# Nanobody variants against a bacterial histidine triad (HIT) protein

Target sequence: MELHPQLAADCHELGRWPEGTLLLHKNAAVRWFILVPDTDATDLLDALPALQQNLLARCTAISKVLKEDLSYPKVNFGAIGNVVPQLHLHVIGRHQNDPCWPAPVWGHLQESREYEAAEVEGLKELFASRHRLLVDR

Starting nanobody: QVQLVESGGGLVRTGGSLRLSCAASGSSGRIFLSKWYRQAPGLQREWIATIIGGLLANYASSVEGRFTGSRENEETVYLYLNNLEPEDTAVYYCEVLPLDTDESYWGQGTQVTVSS

Predicted starting complex, target first:
Amino acid sequence: MELHPQLAADCHELGRWPEGTLLLHKNAAVRWFILVPDTDATDLLDALPALQQNLLARCTAISKVLKEDLSYPKVNFGAIGNVVPQLHLHVIGRHQNDPCWPAPVWGHLQESREYEAAEVEGLKELFASRHRLLVDR
Amino acid sequence: QVQLVESGGGLVRTGGSLRLSCAASGSSGRIFLSKWYRQAPGLQREWIATIIGGLLANYASSVEGRFTGSRENEETVYLYLNNLEPEDTAVYYCEVLPLDTDESYWGQGTQVTVSS
């Protein structure tokens, strides 16, 4: 399954699971992970129940990284799809001092920051060693 | 065996700044994920910041906008404390979580004292 051009443009690719590709949104002002499932379904709720369960298990792994490793007190989870129809699941670390609290990040994130390459590589290593993400060089 | 040393504490006046250092030695000595805590006299140790590489990834509301992180190299991370207030007085600790083990490593702490 090819990654939609807009997701490729907006994100660093961290690696792959059997269920799909894990992305990191390029704006480092918020810890914003995106799971892109390997499916033709465009809405999560239309996917087969077994796929839904497997995808939620991967999103739970992302949430554990956010809460346990990165110390976020809150995670937002969602799928929108109004502009990019390829199914993609957002898992976002939130705290009361982030740039757009309490609003969702969509349409409310005015601050922009970039990741250093070493930070992206470190996140790949974290997911690879603790959650078995398959990481390309 | 990773050994950690925090340093850079000291006495500063309200509004002052300090640079705390967390330096690793031993084994590989690599620091990627570090967490900072502080403990004021008679209180519980509280988490205040999580740093990925040199990025301040997350922080407690009590330090909002005043602390930043950086990285000198793979063995040393800095936490910059700016606009310090008397309530920031505490012993500051660095915890390093290696990616390949369940064990975390702690330093002995560095004292920060902020005077009026």

The site on the HIT protein includes a helical stretch from Glu119 to Arg130, with Gly122, Leu123, Glu125, Leu126 and Ser129 along it, and a patch running from Glu68 to Tyr72. Loop residues such as Arg31, Asn97, Glu114 and Tyr115 complete it. Numbering is sequential along each chain, without an antibody scheme.

All structures and changes in binding described here are computed, and none has been checked by measurement. Every swap is in the nanobody, and each mutant is built on and compared with the running best.

## F32L+L55S

Phe32 in CDR1 rests against target Glu119 and Gly122. Leu55 in CDR2 lies on target Tyr115 and Glu119, with a backbone hydrogen bond to the latter.

The mutant is predicted to bind more tightly and becomes the running best. The pose shifts: Leu32 meets target Glu125 and Leu126, Ser55 hydrogen-bonds to Glu119, and binder Leu56 settles against Arg31, Tyr115 and Glu119. Smaller side chains may let the loops reseat, though the two effects cannot be separated here.

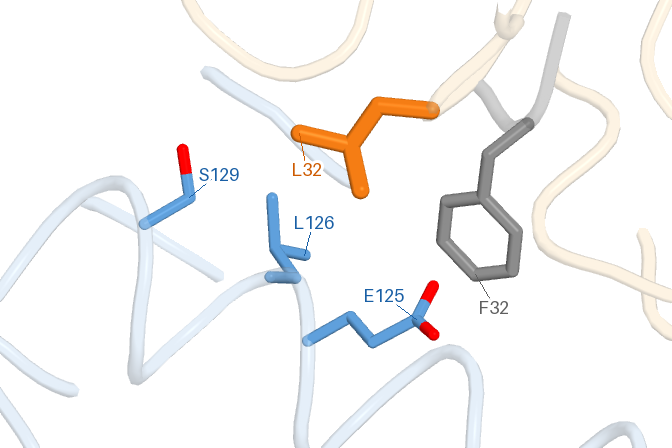
F32L by target Glu125, Leu126 and Ser129, with the old binder laid onto the new pose, the old side chain gray, the new one orange and target residues blue. Only one of the repeated predictions is pictured each time, with dashes for its possible hydrogen bonds; the text goes by what most predictions agree on, which may be fewer bonds.

## R30Y+S55T

Arg30 in CDR1 forms a salt bridge with target Glu125, and Ser55 hydrogen-bonds to target Glu119.

The pair is predicted to be tolerated, with little change, and the running best stands. Tyr30 finds no stable partner, while Thr55 hydrogen-bonds to target Arg113 and, through its backbone, to Glu119. Either the salt bridge matters little or threonine makes up for it.

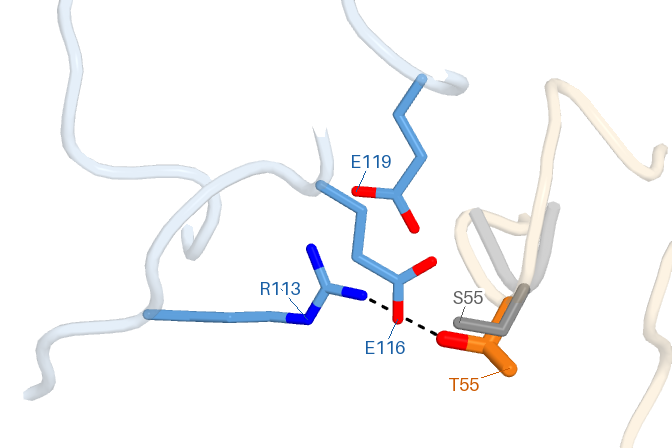
S55T with target Arg113, Glu116 and Glu119.

## L99R

In the running best, Leu99 in CDR3 has no lasting contact with the target.

The predicted effect is positive, and Arg99 is carried forward. It forms a salt bridge with target Glu125, while binder Lys35 gains packing on Asp69 and Trp47 a hydrogen bond to Ser71. The likely benefit is that an idle hydrophobic side chain gives way to a charge partner for the helix.

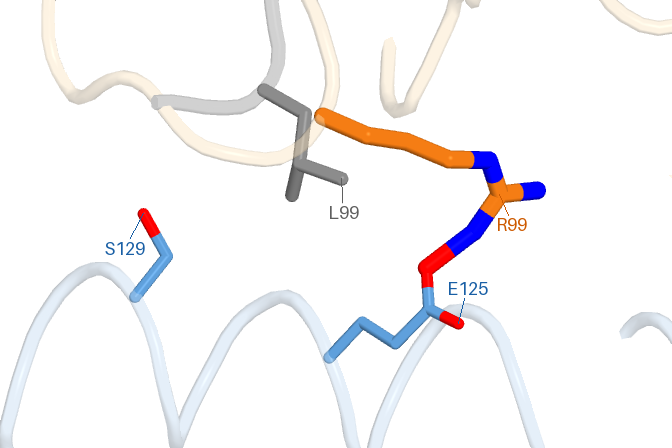
L99R with target Glu125 and Ser129.

## L97G+D102I

In CDR3, Leu97 grazes target Leu126 and Arg130, and the backbone of Asp102 hydrogen-bonds to Arg130.

This mutant is predicted to bind far more weakly. The pose moves, Ile102 loses hold of the target, and binder Thr50 gives up its bond to target Ser71. Glycine may loosen the loop, and isoleucine removes an acid near an arginine; either could be responsible.

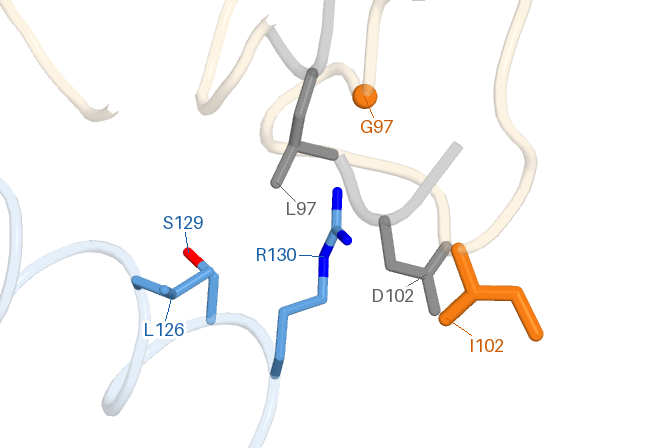
L97G+D102I with target Leu126, Ser129 and Arg130.

## T101M+S104R

Thr101 only brushes target Ser129, and Ser104, also in CDR3, has no steady partner.

The swaps are predicted to be severely damaging. Met101 adds no real contact. Arg104 forms a salt bridge with target Asp69 but sits near Arg130, and binder Leu32, Leu56 and Asn58 lose contacts. Repulsion from target Arg130 may outweigh the new bridge.

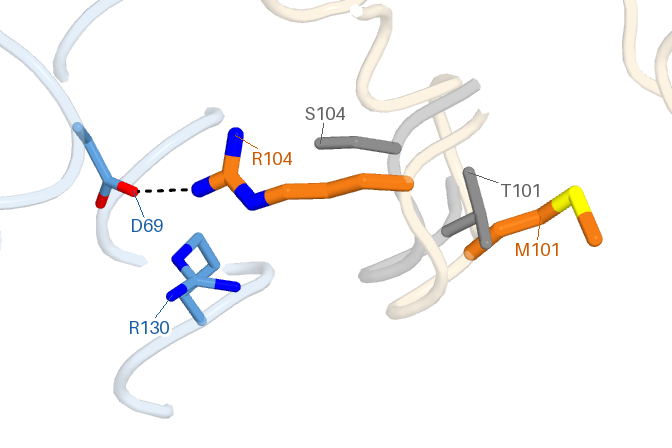
T101M+S104R with target Asp69 and Arg130.

## L33V+R99Y

Leu33 in CDR1 leans on target Asp69, and Arg99 pairs with target Glu125.

The predicted effect is strongly negative. Val33 touches target Leu126 instead of Asp69, and Tyr99 offers Glu125 a neutral hydrogen bond. Losing the charge pair and shortening residue 33 are both plausible costs.

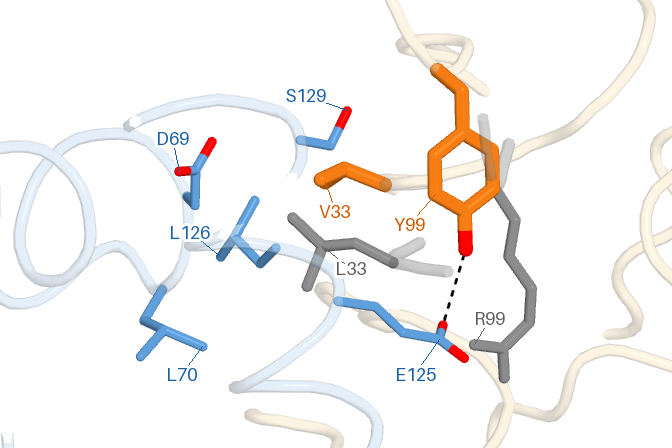
L33V+R99Y with target Asp69, Leu70, Glu125, Leu126 and Ser129.

## G54K

Gly54 in CDR2 lies at the edge of contact with target Glu116 and Glu119.

Binding is predicted to be much weaker. Lys54 engages neither acid, and binder Leu32, Leu56 and Asn58 lose contacts with target Gly122, Tyr115 and Ser71, respectively. With its present neighbors, the loop may need the flexibility of glycine.

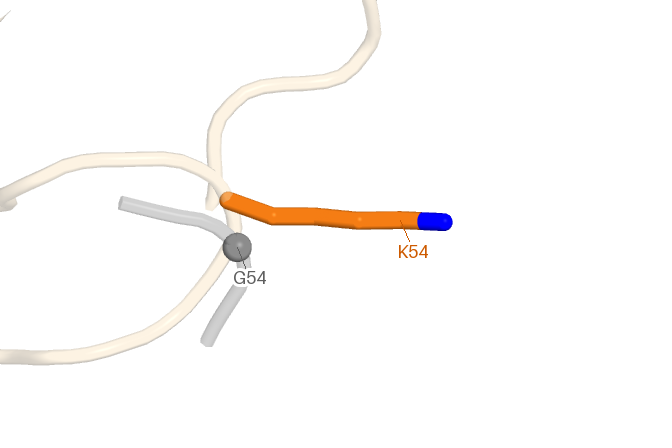
G54K, with the old binder laid onto the new pose and no target residue near enough to draw.

## N58F+R99K

Asn58 in CDR2 hydrogen-bonds to the backbone of target Leu70 and Ser71 and rests on Tyr72. Arg99 has its salt bridge to target Glu125.

The combination is predicted to be highly damaging. The complex cannot be modelled with confidence, so no new contacts can be described. Phenylalanine cannot make the side-chain hydrogen bonds of asparagine, which is one possible cause.

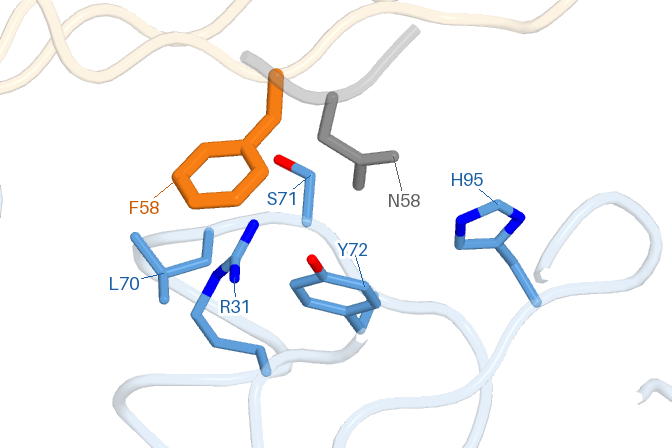
N58F with target Arg31, Leu70, Ser71, Tyr72 and His95.

## I52L+G54K

Ile52 in CDR2 sits against target Leu70, and Gly54 skims target Glu116 and Glu119.

The mutant is predicted to bind more tightly, and both swaps enter the running best. Leu52 now lies on target Glu119 and Gly122, the Lys54 backbone bonds to Glu119, and binder Arg99 and Asp100 gain contacts with Glu125, although this brings the Asp100 acid near a like charge. Since G54K alone is strongly unfavorable, Leu52 probably reseats the loop so that lysine fits. I52L is not tested alone.

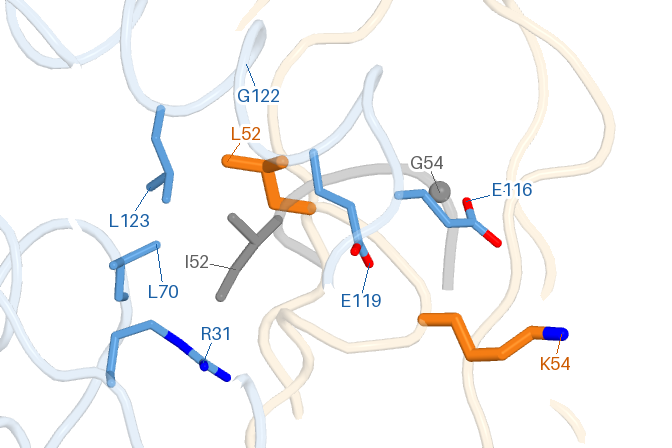
I52L+G54K with target Arg31, Leu70, Glu116, Glu119, Gly122 and Leu123.

## S55A+R99K

Ser55 now bonds through its backbone to target Arg31 and Glu119, and also to the backbone of Glu114. Arg99 lies along target Glu125 and pairs with its charge.

The predicted effect is negative. Lys99 preserves both interactions, but Ala55 hardly reaches Glu119, and binder Lys54, Asp100 and Asp102 lose backbone bonds. The missing hydroxyl is the more obvious suspect, though lysine may contribute.

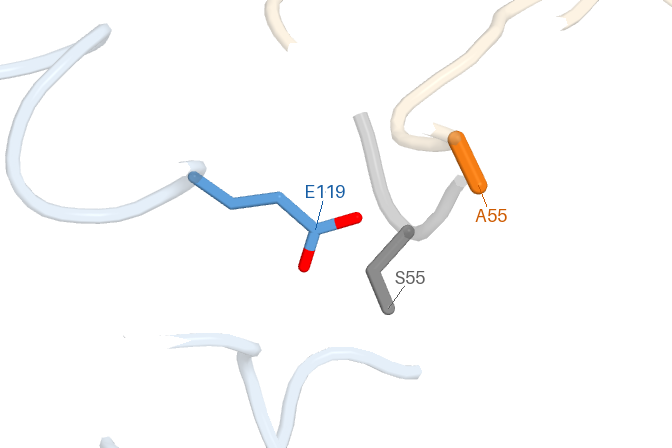
S55A by target Glu119, with the old binder laid onto the new pose.

## S55G+T101R

Ser55 links target Arg31, Glu114 and Glu119, whereas Thr101 is barely in contact with target Ser129.

Weaker binding is predicted. Gly55 keeps only a faint contact with Glu119, Arg101 finds no partner, and binder Lys54 and Leu56 lose their backbone bonds to Glu119. The resemblance to the alanine mutant suggests that a hydroxyl at 55 helps hold CDR2 in place.

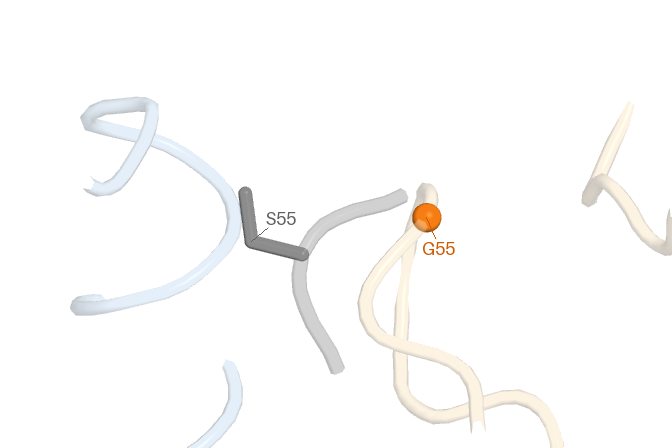
S55G, with the old binder laid onto the new pose and no target residue within drawing range.

## L32F

Leu32 covers target Gly122, Glu125 and Leu126.

Restoring the original phenylalanine is predicted to be damaging. The ring touches the same residues, but binder Asp100 loses its backbone bond to Glu125. This lone swap shows a preference for leucine in the current design, perhaps because it fits the helix more snugly.

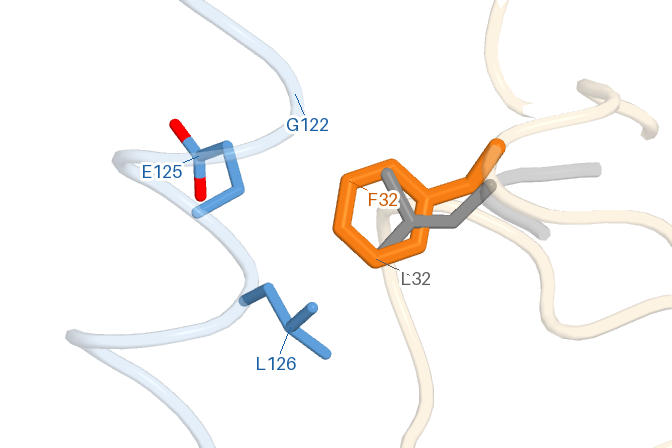
L32F with target Gly122, Glu125 and Leu126.

## L52D+D102Y

Leu52 rests on target Glu119 and Gly122. Asp102 holds target Arg130 by a backbone hydrogen bond and a salt bridge.

The mutant is predicted to bind more weakly. Asp52 turns to target Arg31 and Leu70, forming a salt bridge with the arginine. Tyr102 gains contacts with Ser129 and keeps the backbone bond, but lacks the charge pair. These gains apparently fail to repay the lost helix packing and Arg130 bridge.

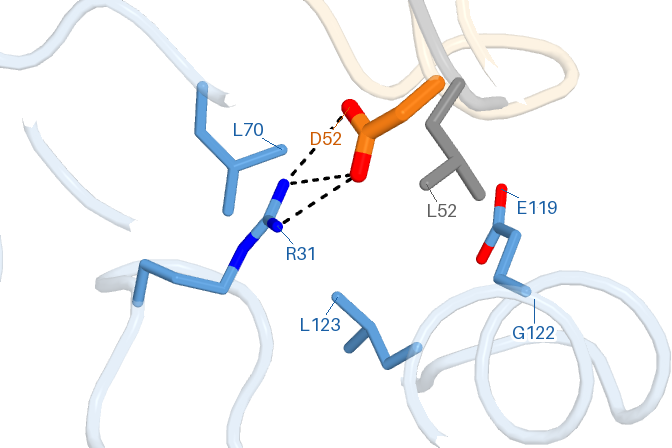
L52D with target Arg31, Leu70, Glu119, Gly122 and Leu123.

## N58F+D102N

Asn58 bonds to the backbone of target Leu70 and Ser71, and Asp102 pairs with target Arg130.

The predicted effect is negative. Phe58 spreads over target Ser71, Tyr72, Pro73 and His95 without hydrogen bonds, and Asn102 keeps only the backbone bond to Arg130. Broader packing seems a poor substitute for the polar contacts, though N58F is never tested alone.

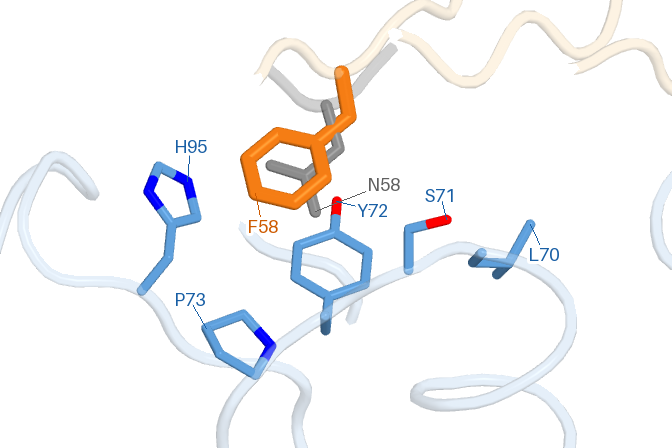
N58F with target Leu70, Ser71, Tyr72, Pro73 and His95.

## D102E

Asp102 meets target Arg130 with both its backbone and its carboxylate.

The longer acid is predicted to be tolerated, and the running best is unchanged. Glu102 retains the backbone bond without the salt bridge. That bridge therefore seems dispensable, at least while an acid remains here, and its loss may explain little in the preceding mutants.

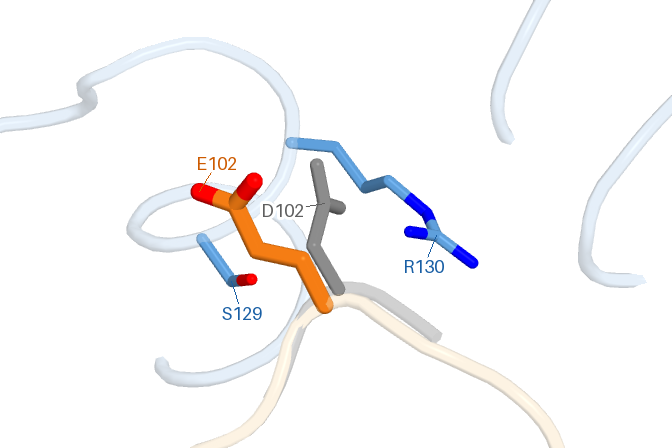
D102E with target Ser129 and Arg130.

## L33Y+A57S

Leu33 contacts target Asp69, and Ala57 in CDR2 grazes target Arg31.

Much weaker binding is predicted. Tyr33 hydrogen-bonds to Asp69 and reaches Leu126, while Ser57 has no steady contact. Binder Leu32, Lys54 and Ser55 all lose interactions, so the larger ring may push neighboring loops out of position, though a role for Ser57 cannot be excluded.

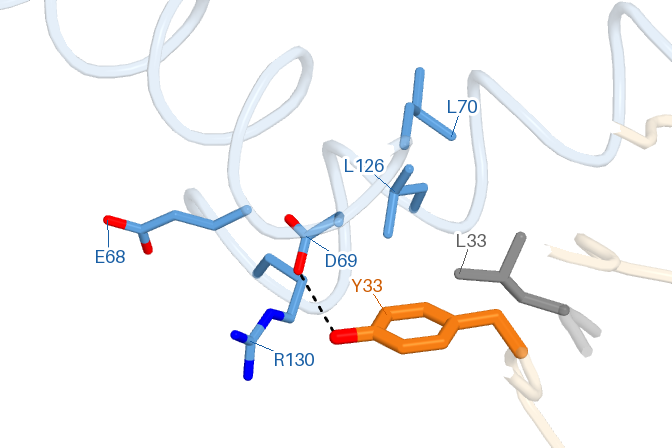
L33Y with target Glu68, Asp69, Leu70, Leu126 and Arg130.

## L32Y+T101Y

Leu32 spans target Gly122, Glu125 and Leu126, and Thr101 lightly touches target Ser129.

The pair is predicted to be very damaging. Tyr32 keeps only Glu125, Tyr101 has no stable partner, and binder Asp100 and Asp102 lose their backbone bonds to the helix. As with phenylalanine, a ring at 32 may fit poorly, and Tyr101 could add to the cost.

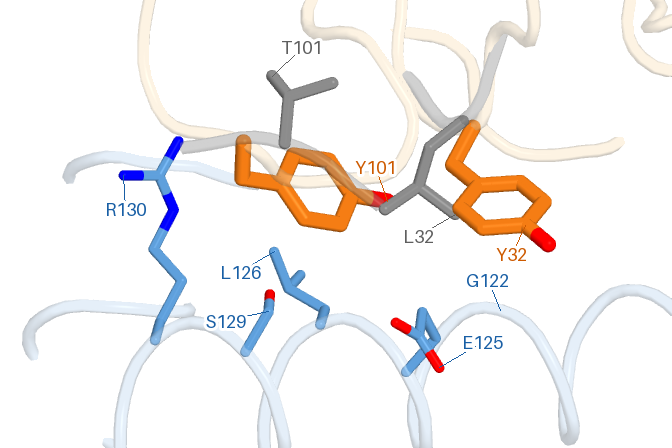
L32Y+T101Y with target Gly122, Glu125, Leu126, Ser129 and Arg130.

## K54R+R99L

The Lys54 backbone bonds to target Glu119, and Arg99 packs and pairs with target Glu125.

The mutant is predicted to bind more weakly. Arg54 makes no lasting contact, and Leu99 lies against Glu125 and Ser129, with a backbone bond to the serine but no salt bridge. This agrees with the earlier gain from L99R, although Arg54 may share the blame.

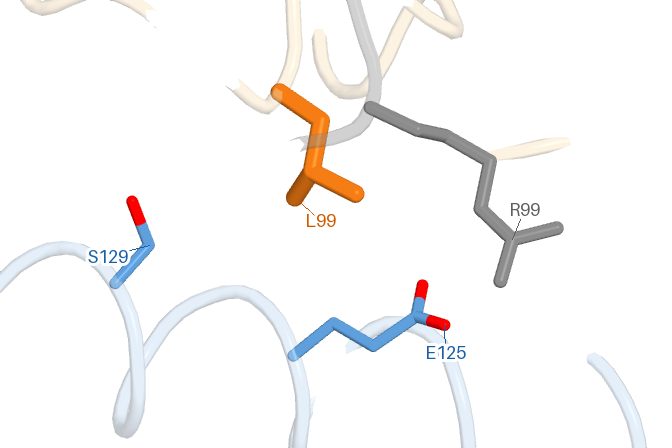
R99L with target Glu125 and Ser129.

## The resulting design

The best design overall carries F32L+I52L+G54K+L55S+L99R. It is predicted to bind far more tightly than the starting nanobody, with a confidently modelled interface.

Final sequence: QVQLVESGGGLVRTGGSLRLSCAASGSSGRILLSKWYRQAPGLQREWIATILGKSLANYASSVEGRFTGSRENEETVYLYLNNLEPEDTAVYYCEVLPRDTDESYWGQGTQVTVSS

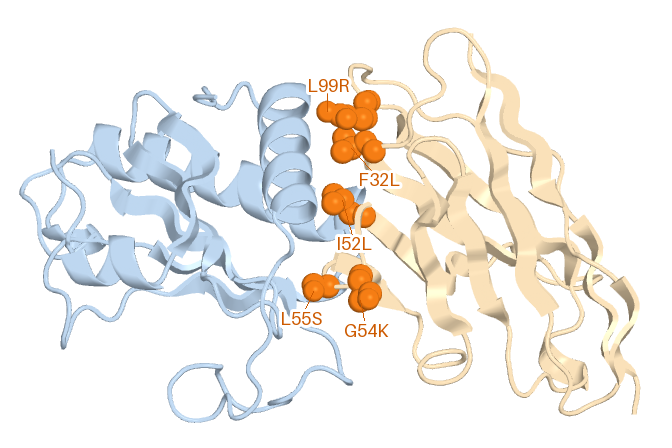
The final complex, with the target pale blue, the binder pale orange and side chains that differ from the start as orange spheres.

## What the target wants

The predictions favor leucines at binder positions 32 and 52 against the target helix around Gly122, and arginine at 99 opposite Glu125. Around target Glu119, they favor a small hydroxyl side chain at binder 55, with Leu56 packing alongside. Lys54 is favorable only in the company of Leu52.

On the target's Glu68 to Tyr72 patch, the favored design keeps binder Leu33 and the hydrogen bonds of Lys35, Trp47, Thr50 and Asn58. Either acid at binder 102 suits target Arg130.

The predictions argue against aromatic rings at binder position 32. More tentatively, because the swaps come in pairs, they disfavor resizing Leu33, removing the hydroxyl at 55, phenylalanine at 58, aspartate at 52, glycine at 97, large residues at 101 and a positive charge near target Arg130. A new salt bridge or wider packing is not enough when the existing contacts along the helix are lost.